Mutating a nanobody against a bacterial aldolase

The target is a putative bacterial 4-hydroxy-4-methyl-2-oxoglutarate aldolase.

Target sequence: MFVVNDMPAQIDGRIVTELEQTCVSTLGHLRDHGFALGLQANKRPLKFVGTAVTVRIPHLDSTAVHMAVDMLRPGDVLVVDQSGDRQRSCFGGLVSYTAKARGAVGAVIDGSINDHDETLAYDFPVISRGFSPLTTRIGGIEGAINVPVTIAGAVVHPGDVVFADSDGAAFLTPEEAVGLGALLKSKEDAEIPARDSISAGGSLAEFSGAASHRP

Starting nanobody, numbered sequentially along the chain: QVQLQESGGGLVQPGGSLRLSCAASGFTISDYVMYWVRQAPGEGREWVSVIDPDGDATYYADSVKGRFTIARDNVKNTLYLLMDSLKSDDTAVYYCAALNMFGGRSGSSFHWGQGTQVTVSS

Computed backbone of the complex, before any changes:
Amino acid sequence: MFVVNDMPAQIDGRIVTELEQTCVSTLGHLRDHGFALGLQANKRPLKFVGTAVTVRIPHLDSTAVHMAVDMLRPGDVLVVDQSGDRQRSCFGGLVSYTAKARGAVGAVIDGSINDHDETLAYDFPVISRGFSPLTTRIGGIEGAINVPVTIAGAVVHPGDVVFADSDGAAFLTPEEAVGLGALLKSKEDAEIPARDSISAGGSLAEFSGAASHRP
Amino acid sequence: QVQLQESGGGLVQPGGSLRLSCAASGFTISDYVMYWVRQAPGEGREWVSVIDPDGDATYYADSVKGRFTIARDNVKNTLYLLMDSLKSDDTAVYYCAALNMFGGRSGSSFHWGQGTQVTVSS
Repeated sequence: MFVVNDMPAQIDGRIVTELEQTCVSTLGHLRDHGFALGLQANKRPLKFVGTAVTVRIPHLDSTAVHMAVDMLRPGDVLVVDQSGDRQRSCFGGLVSYTAKARGAVGAVIDGSINDHDETLAYDFPVISRGFSPLTTRIGGIEGAINVPVTIAGAVVHPGDVVFADSDGAAFLTPEEAVGLGALLKSKEDAEIPARDSISAGGSLAEFSGAASHRP
Repeated sequence: QVQLQESGGGLVQPGGSLRLSCAASGFTISDYVMYWVRQAPGEGREWVSVIDPDGDATYYADSVKGRFTIARDNVKNTLYLLMDSLKSDDTAVYYCAALNMFGGRSGSSFHWGQGTQVTVSS
């Protein structure tokens, strides 16, 4: 049985522009949840921000991934939940080529990917569990598109903001993301004077506040 | 019980100034990203301003930038919005909100106040 829900509203372009200027790890200073942990980038540097289009597949059957990739729009991010299978690849050369042709800005796969050389040649960014030559297949068994999914410890809904760089991916509701990129950029910019101070012999522990905990 | 209570709204002439306050009880705002959000009649919500827990970083919507100032007093557990050069377009109900940085997805991301009316009219 296949469930295909409507495409979500895309996130505001201002959210994209502001978050693209910042690091995912800066968000990590403010928040304990919504991070996809233990995944890795297929290339460095990697950066993308976009609208989650979610897919849940059974571990053997990538039929719904192929259905979903045809539906992608400029600015979308494909987000695939492979139902706990970490070994089979559901995202390869033709899937990545099609995603890019549709204007997708990246993918986050809780599972493996294949055709690494080909996907790199397309310059298409992917965050995944890693690479595997053992593929999924088109089995026509089941799948769901634009449903809530779990990605490496994070709950992701269709239309969530995907915020990704070389360190990994985080997920935010559109409401949470309003003004957040500008806020994160301001926090990052505050580190510029600290670097100058450190180069001149200044203390990191004094800057960060860690020194106040010295016995 | 978690509460946010706005005050300081009212009727003001164009070009005038107001200071909104948002007093928090049942939690400390020092751990939260804080927001001012407004809603005019018949319109959607507009996120007006954001401030980080330490007060070091702020954001302003283009519609208010240069005219509004967000501030926090973590000791008094209070958020402020200082509004200058008010225009008729600023007429709205103003809400403060706290972003729940520790709660899971299953609950609301925000704790909302009750709102205070600001009316800019000649």

Every structure and binding effect here is computed rather than measured.

1. True or false: relative to the starting sequence, Pro53→Tyr + Phe102→His favors binding. False; predicted binding is about the same, so the start remains the parent sequence. In CDR2, Tyr53 keeps proline's contact with target Leu30 and adds a hydrogen bond to its backbone. In CDR3, His102 adds one to target Asp32. Binder Ser109 loses its bond to target Glu176, perhaps offsetting these gains.

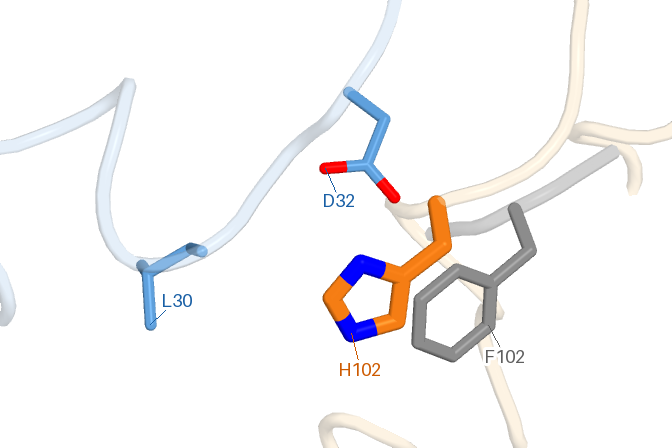
Phe102→His beside target Leu30 and Asp32, with the old side chain gray, the new one orange and target residues blue. Only one of the repeated predictions is pictured each time, with dashes for its possible hydrogen bonds; the text goes by what most predictions agree on, which may be fewer bonds.

2. My colleague thinks the Gly104→Pro mutant binds more poorly than the parent sequence. Do you agree? No, it is predicted to bind more strongly, and it becomes the parent. Glycine at this CDR3 position has no steady contact, and proline only grazes target His33. Contacts explain little, though proline may stiffen the loop in a useful shape.

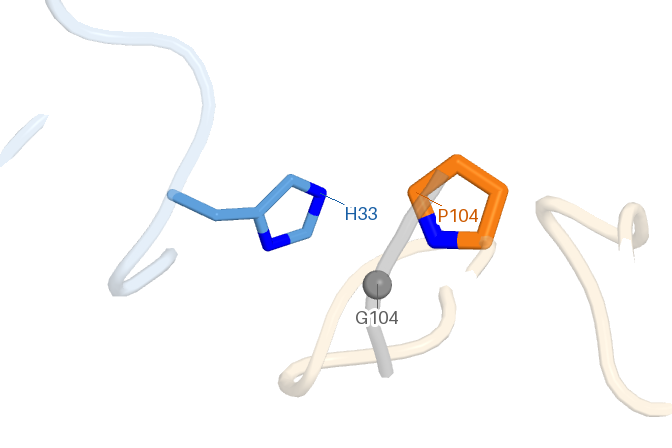
Gly104→Pro beside target His33.

3. If Asp56→Thr + Phe102→Arg + Ser108→Arg goes into the binder, is the complex more or less stable? More stable, by prediction, and all three carry forward. Phe102 only brushes target His33, whereas Arg102 forms a salt bridge with target Asp32 and a hydrogen bond to the target's His29 backbone. Also in CDR3, Arg108 replaces an unengaged serine and pairs with target Glu176. Thr56 in CDR2 makes no steady contact, so charge pairing is the likely explanation.

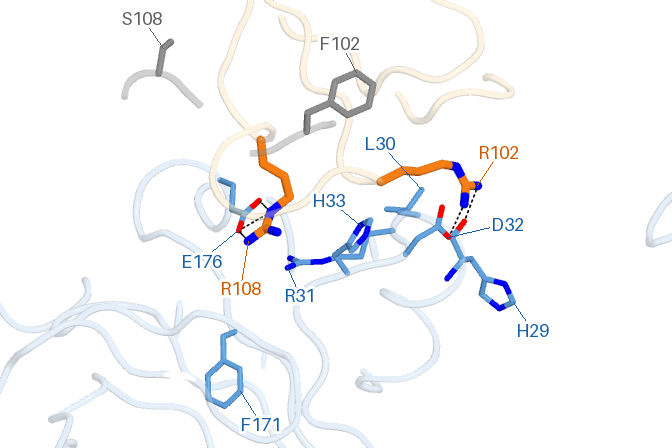
Phe102→Arg + Ser108→Arg near target His29, Asp32 and Glu176, with the old binder laid onto the new pose.

4. True or false: Ala57→Gly + Gly103→Leu favors binding. True in the model, and this mutant becomes the parent sequence. In CDR2, Ala57 rests against target Leu183, while glycine merely skims that helix, and binder Asp54 and Thr56 gain bonds to target Lys187. Removing the methyl may let the loop settle. Leu103 in CDR3, like the glycine before it, hardly meets target His33.

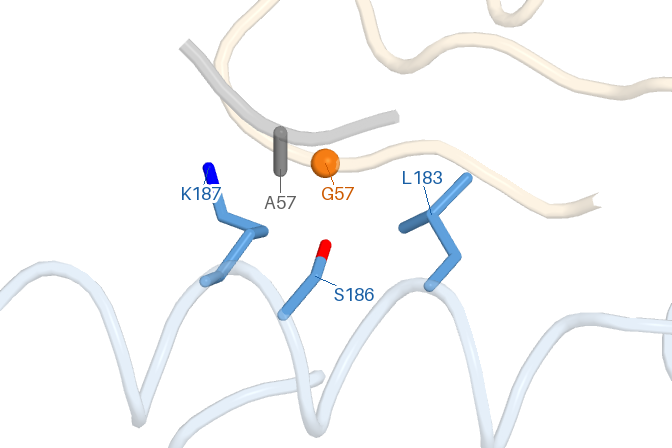
Ala57→Gly beside target Leu183, Ser186 and Lys187.

5. Does Met101→Phe + Ser109→Glu weaken binding, as my colleague suspects? No, computed binding strengthens, and both CDR3 mutations are kept. Met101 contacts only target Leu180. Phe101 lies against target Leu27, Leu30, Glu176 and Leu180, and its backbone bonds to target Arg31. The ring plausibly fills this leucine-rich patch better. Position 109 has no steady contact before or after.

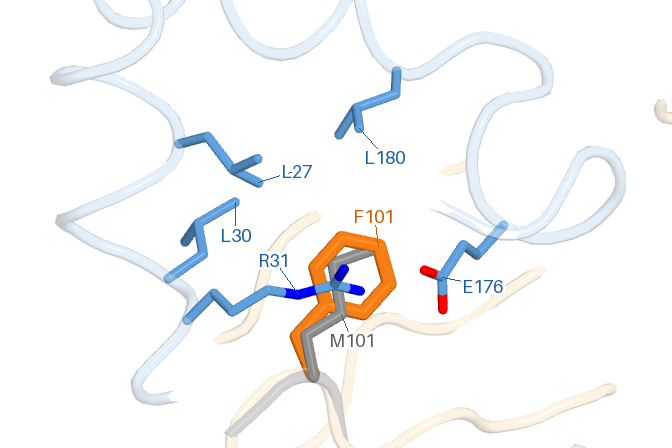
Met101→Phe among target Leu27, Leu30, Arg31, Glu176 and Leu180.

6. With Asp54→Glu, is the complex more or less stable? It is predicted to be about equally stable, and the parent sequence stays. Either acid at this CDR2 position pairs with target Lys187, whose flexible side chain presumably accommodates both lengths.

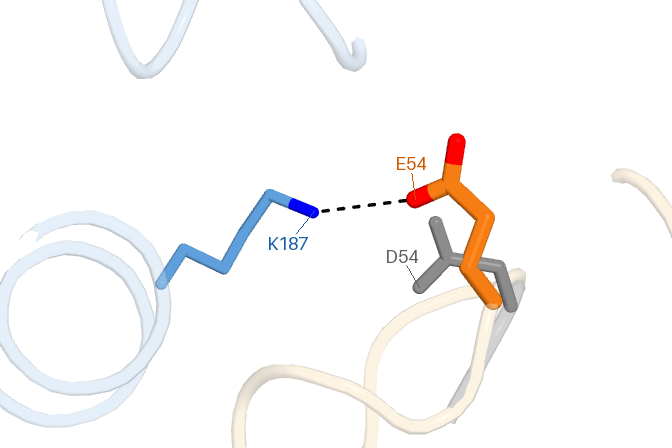
Asp54→Glu beside target Lys187.

7. True or false: Arg105→Tyr improves binding. False; predicted binding weakens, so arginine stays in CDR3. Tyrosine still lies against target Val155 and His157, but loses the hydrogen bond to that histidine and the salt bridge to target Asp160. Packing alone seems a poor substitute.

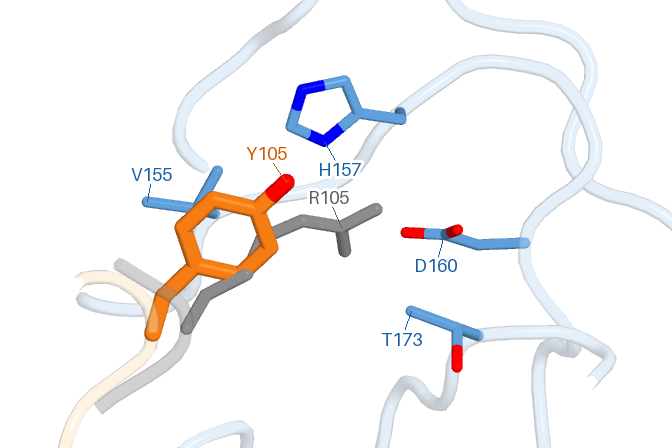
Arg105→Tyr near target Val155, His157 and Asp160.

8. My colleague expects Phe101→Met + Pro104→Gly to bind more poorly. Is that so? Yes, the prediction agrees, and the mutant is dropped. Methionine keeps target Leu30 and Leu180 but loses Leu27, Glu176 and the bond to Arg31. Glycine only grazes target His33, where proline now sits snugly. The two costs cannot be separated here.

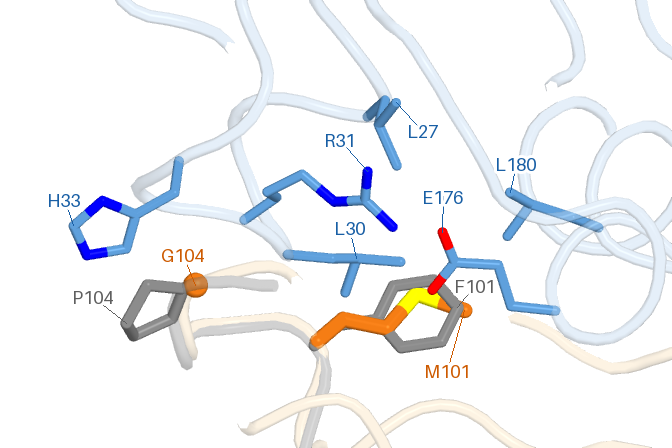
Phe101→Met + Pro104→Gly near target Leu27, Leu30, His33 and Leu180.

9. Does Phe101→Arg + Phe110→Tyr make the complex more or less stable? Far less stable, by prediction, and neither is kept. In the parent's CDR3, Phe101 sits among the target's leucines and Phe110 against target Glu175. The mutant cannot be placed reliably, so its contacts are unknown, though burying a charge among leucines is a plausible penalty.

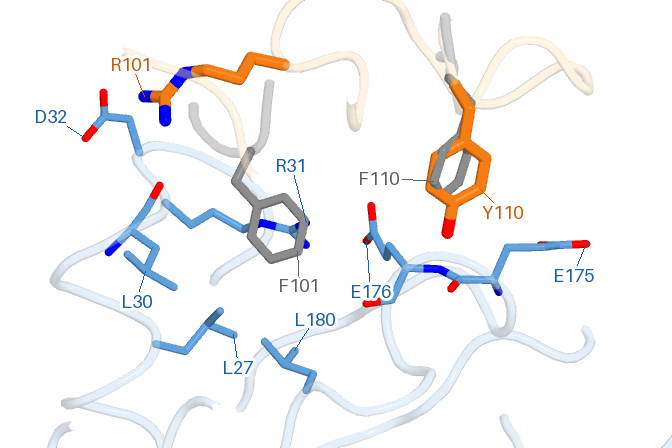
Phe101→Arg + Phe110→Tyr laid onto the earlier design's pose, near target Leu27, Leu30, Glu175 and Leu180.

10. True or false: Thr58→Met + Arg102→Leu favors binding. False; modelled binding weakens, and the parent sequence stands. Position 58 in CDR2 bonds to target Ser186 through its backbone either way. Leu102 leans on target Arg31 but gives up arginine's bonds to target His29 and Asp32, probably the costlier change.

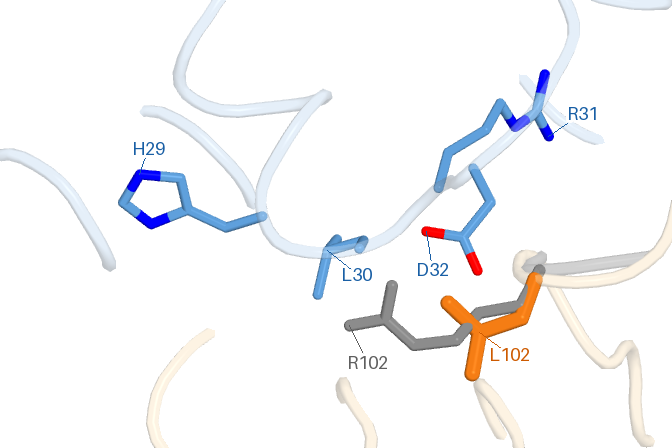
Arg102→Leu beside target His29, Leu30, Arg31 and Asp32.

11. Is Phe101→Glu + Arg108→Gln a poorer binder, as my colleague believes? Yes, it is predicted to be far poorer and is set aside. No dependable binding arrangement emerges. Judging from the parent, glutamate would bring charge into the leucine patch, while neutral glutamine could not keep the salt bridge to target Glu176.

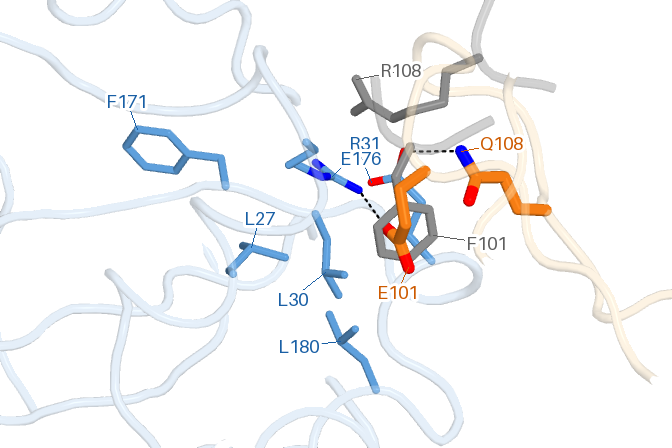
Phe101→Glu + Arg108→Gln with target Leu27, Leu30, Glu176 and Leu180.

12. If Asp52→Leu goes into CDR2, does the complex gain or lose stability? It loses computed stability, so aspartate stays. Leucine still touches target Leu183 and Lys187 but cannot pair with the lysine's charge. Binder Asp54 and Thr56 also lose that lysine, and binder Thr58 loses target Ser186, suggesting that the aspartate organizes a polar network.

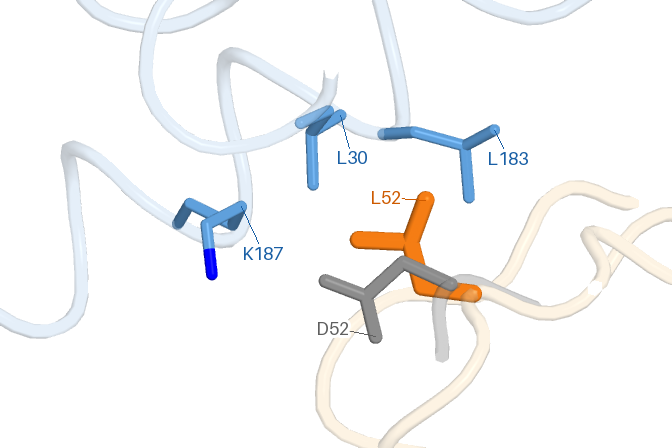
Asp52→Leu near target Leu30, Leu183 and Lys187.

13. True or false: Phe101→Met + Arg102→Gly strengthens binding. False; predicted binding is far weaker, and both are discarded. Methionine loses target Leu27 and Leu30, while glycine forfeits the bonds to target His29 and Asp32. Weakening neighboring anchors together may explain the size of the drop.

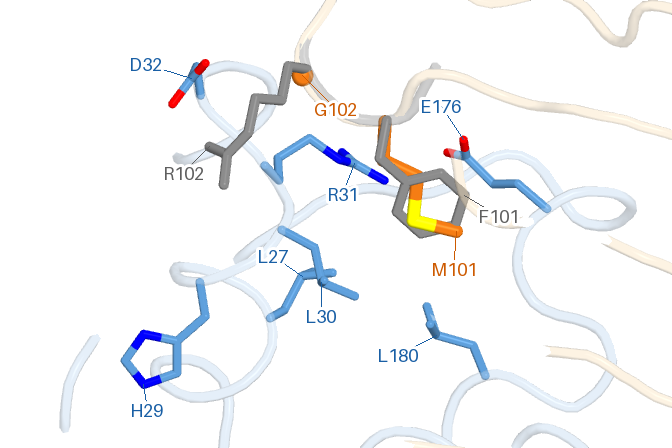
Phe101→Met + Arg102→Gly near target Leu27, His29, Leu30 and Asp32.

14. My colleague says Arg108→Ser binds more poorly than the parent sequence. What do you think? Yes, far more poorly in the model, so arginine stays. Serine makes no steady contact, losing the salt bridge to target Glu176 and the packing against target Arg31. This lone mutation suggests those interactions outweigh any repulsion between the two arginines.

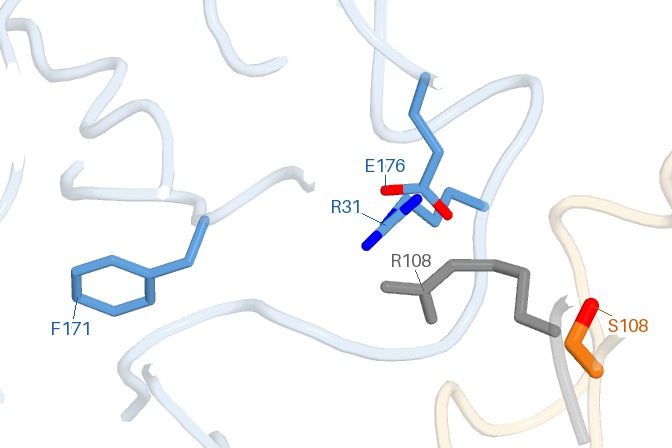
Arg108→Ser near target Arg31, Phe171 and Glu176.

15. Is the complex more or less stable with Leu99→His + Arg102→Lys? Less stable, the computation says, and the parent is unchanged. His99 in CDR3 gains a hydrogen bond to target Glu176, which leucine scarcely reaches. Lys102 still touches target Leu30 and Asp32 but lacks arginine's salt bridge and its bond to target His29. Arginine's branched, multi-donor tip may matter beyond its charge.

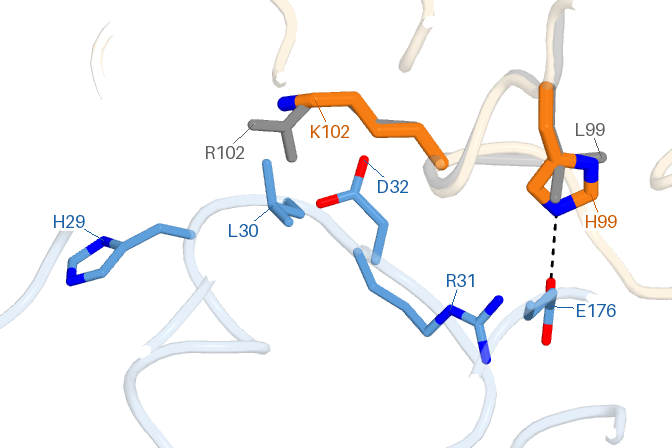
Leu99→His + Arg102→Lys near target His29, Asp32 and Glu176.

16. True or false: Tyr35→Phe + Gly57→Leu + Thr58→Asn favors binding. False; predicted binding is far worse, and none carries forward. In the parent, Tyr35 of CDR1 brushes target Glu176, Gly57 skims the target helix, and Thr58 bonds to target Ser186. The mutant's placement is uncertain, so crowding by the bulky Leu57 is only a guess.

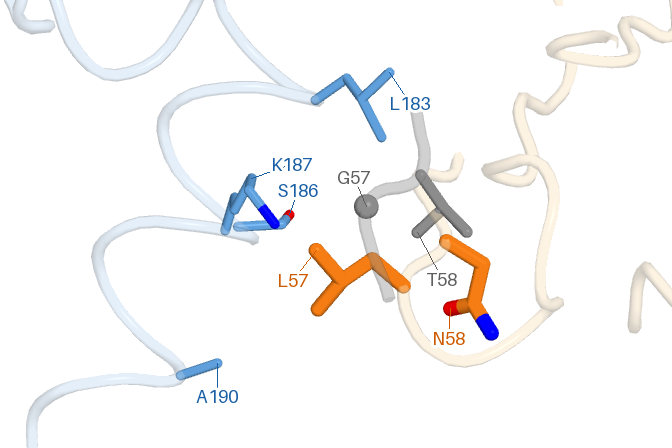
Gly57→Leu + Thr58→Asn beside target Leu183, Ser186, Lys187 and Ala190.

17. Does Arg108→Trp weaken binding, as my colleague claims? Yes, predicted binding falls sharply, and arginine is retained. Tryptophan rests on target Thr173 instead of Arg31 and Glu176, and binder Thr58 loses its bond to target Ser186. A large ring, like the small serine, apparently cannot replace the charge pair.

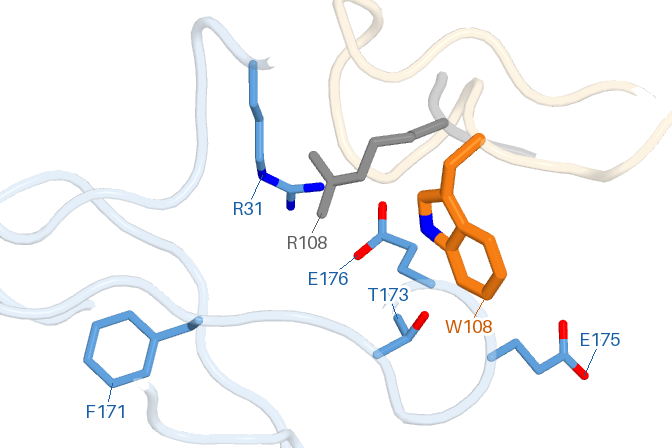
Arg108→Trp near target Arg31, Thr173 and Glu176.

The best design overall is mutant 5, predicted to bind far better than the start. It carries Asp56→Thr + Ala57→Gly + Met101→Phe + Phe102→Arg + Gly103→Leu + Gly104→Pro + Ser108→Arg + Ser109→Glu.

Final sequence: QVQLQESGGGLVQPGGSLRLSCAASGFTISDYVMYWVRQAPGEGREWVSVIDPDGTGTYYADSVKGRFTIARDNVKNTLYLLMDSLKSDDTAVYYCAALNFRLPRSGREFHWGQGTQVTVSS

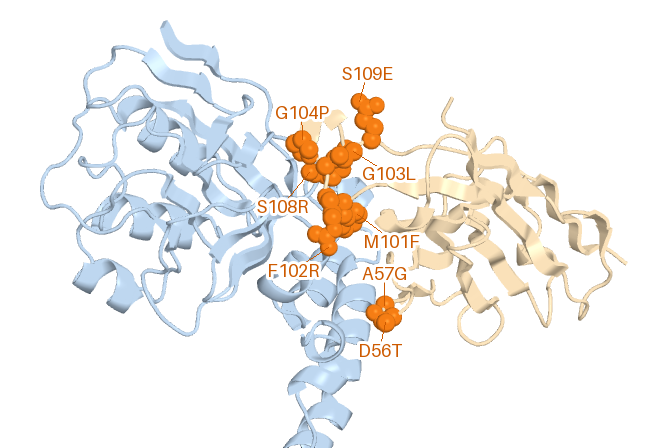
The whole final complex, with the target pale blue, the binder pale orange and side chains that differ from the start as orange spheres.

What does this target want from a binder? In CDR3, the predictions favor phenylalanine at 101 against target Leu27, Leu30 and Leu180, proline at 104, and arginines at 102, 105 and 108 paired with target Asp32, Asp160 and Glu176, respectively. Single mutations support binder positions 104, 105 and 108, while the case for 101 and 102 rests on combined changes. In CDR2, they favor Asp52 and either acid at 54 facing target Lys187, probably with a small residue at 57.

The predictions argue against trading the binder's salt bridges at 52, 105 and 108 for hydrophobic bulk, or shrinking 108 to serine. Less directly, they discourage a charge at 101 or a replacement for Arg102, even lysine.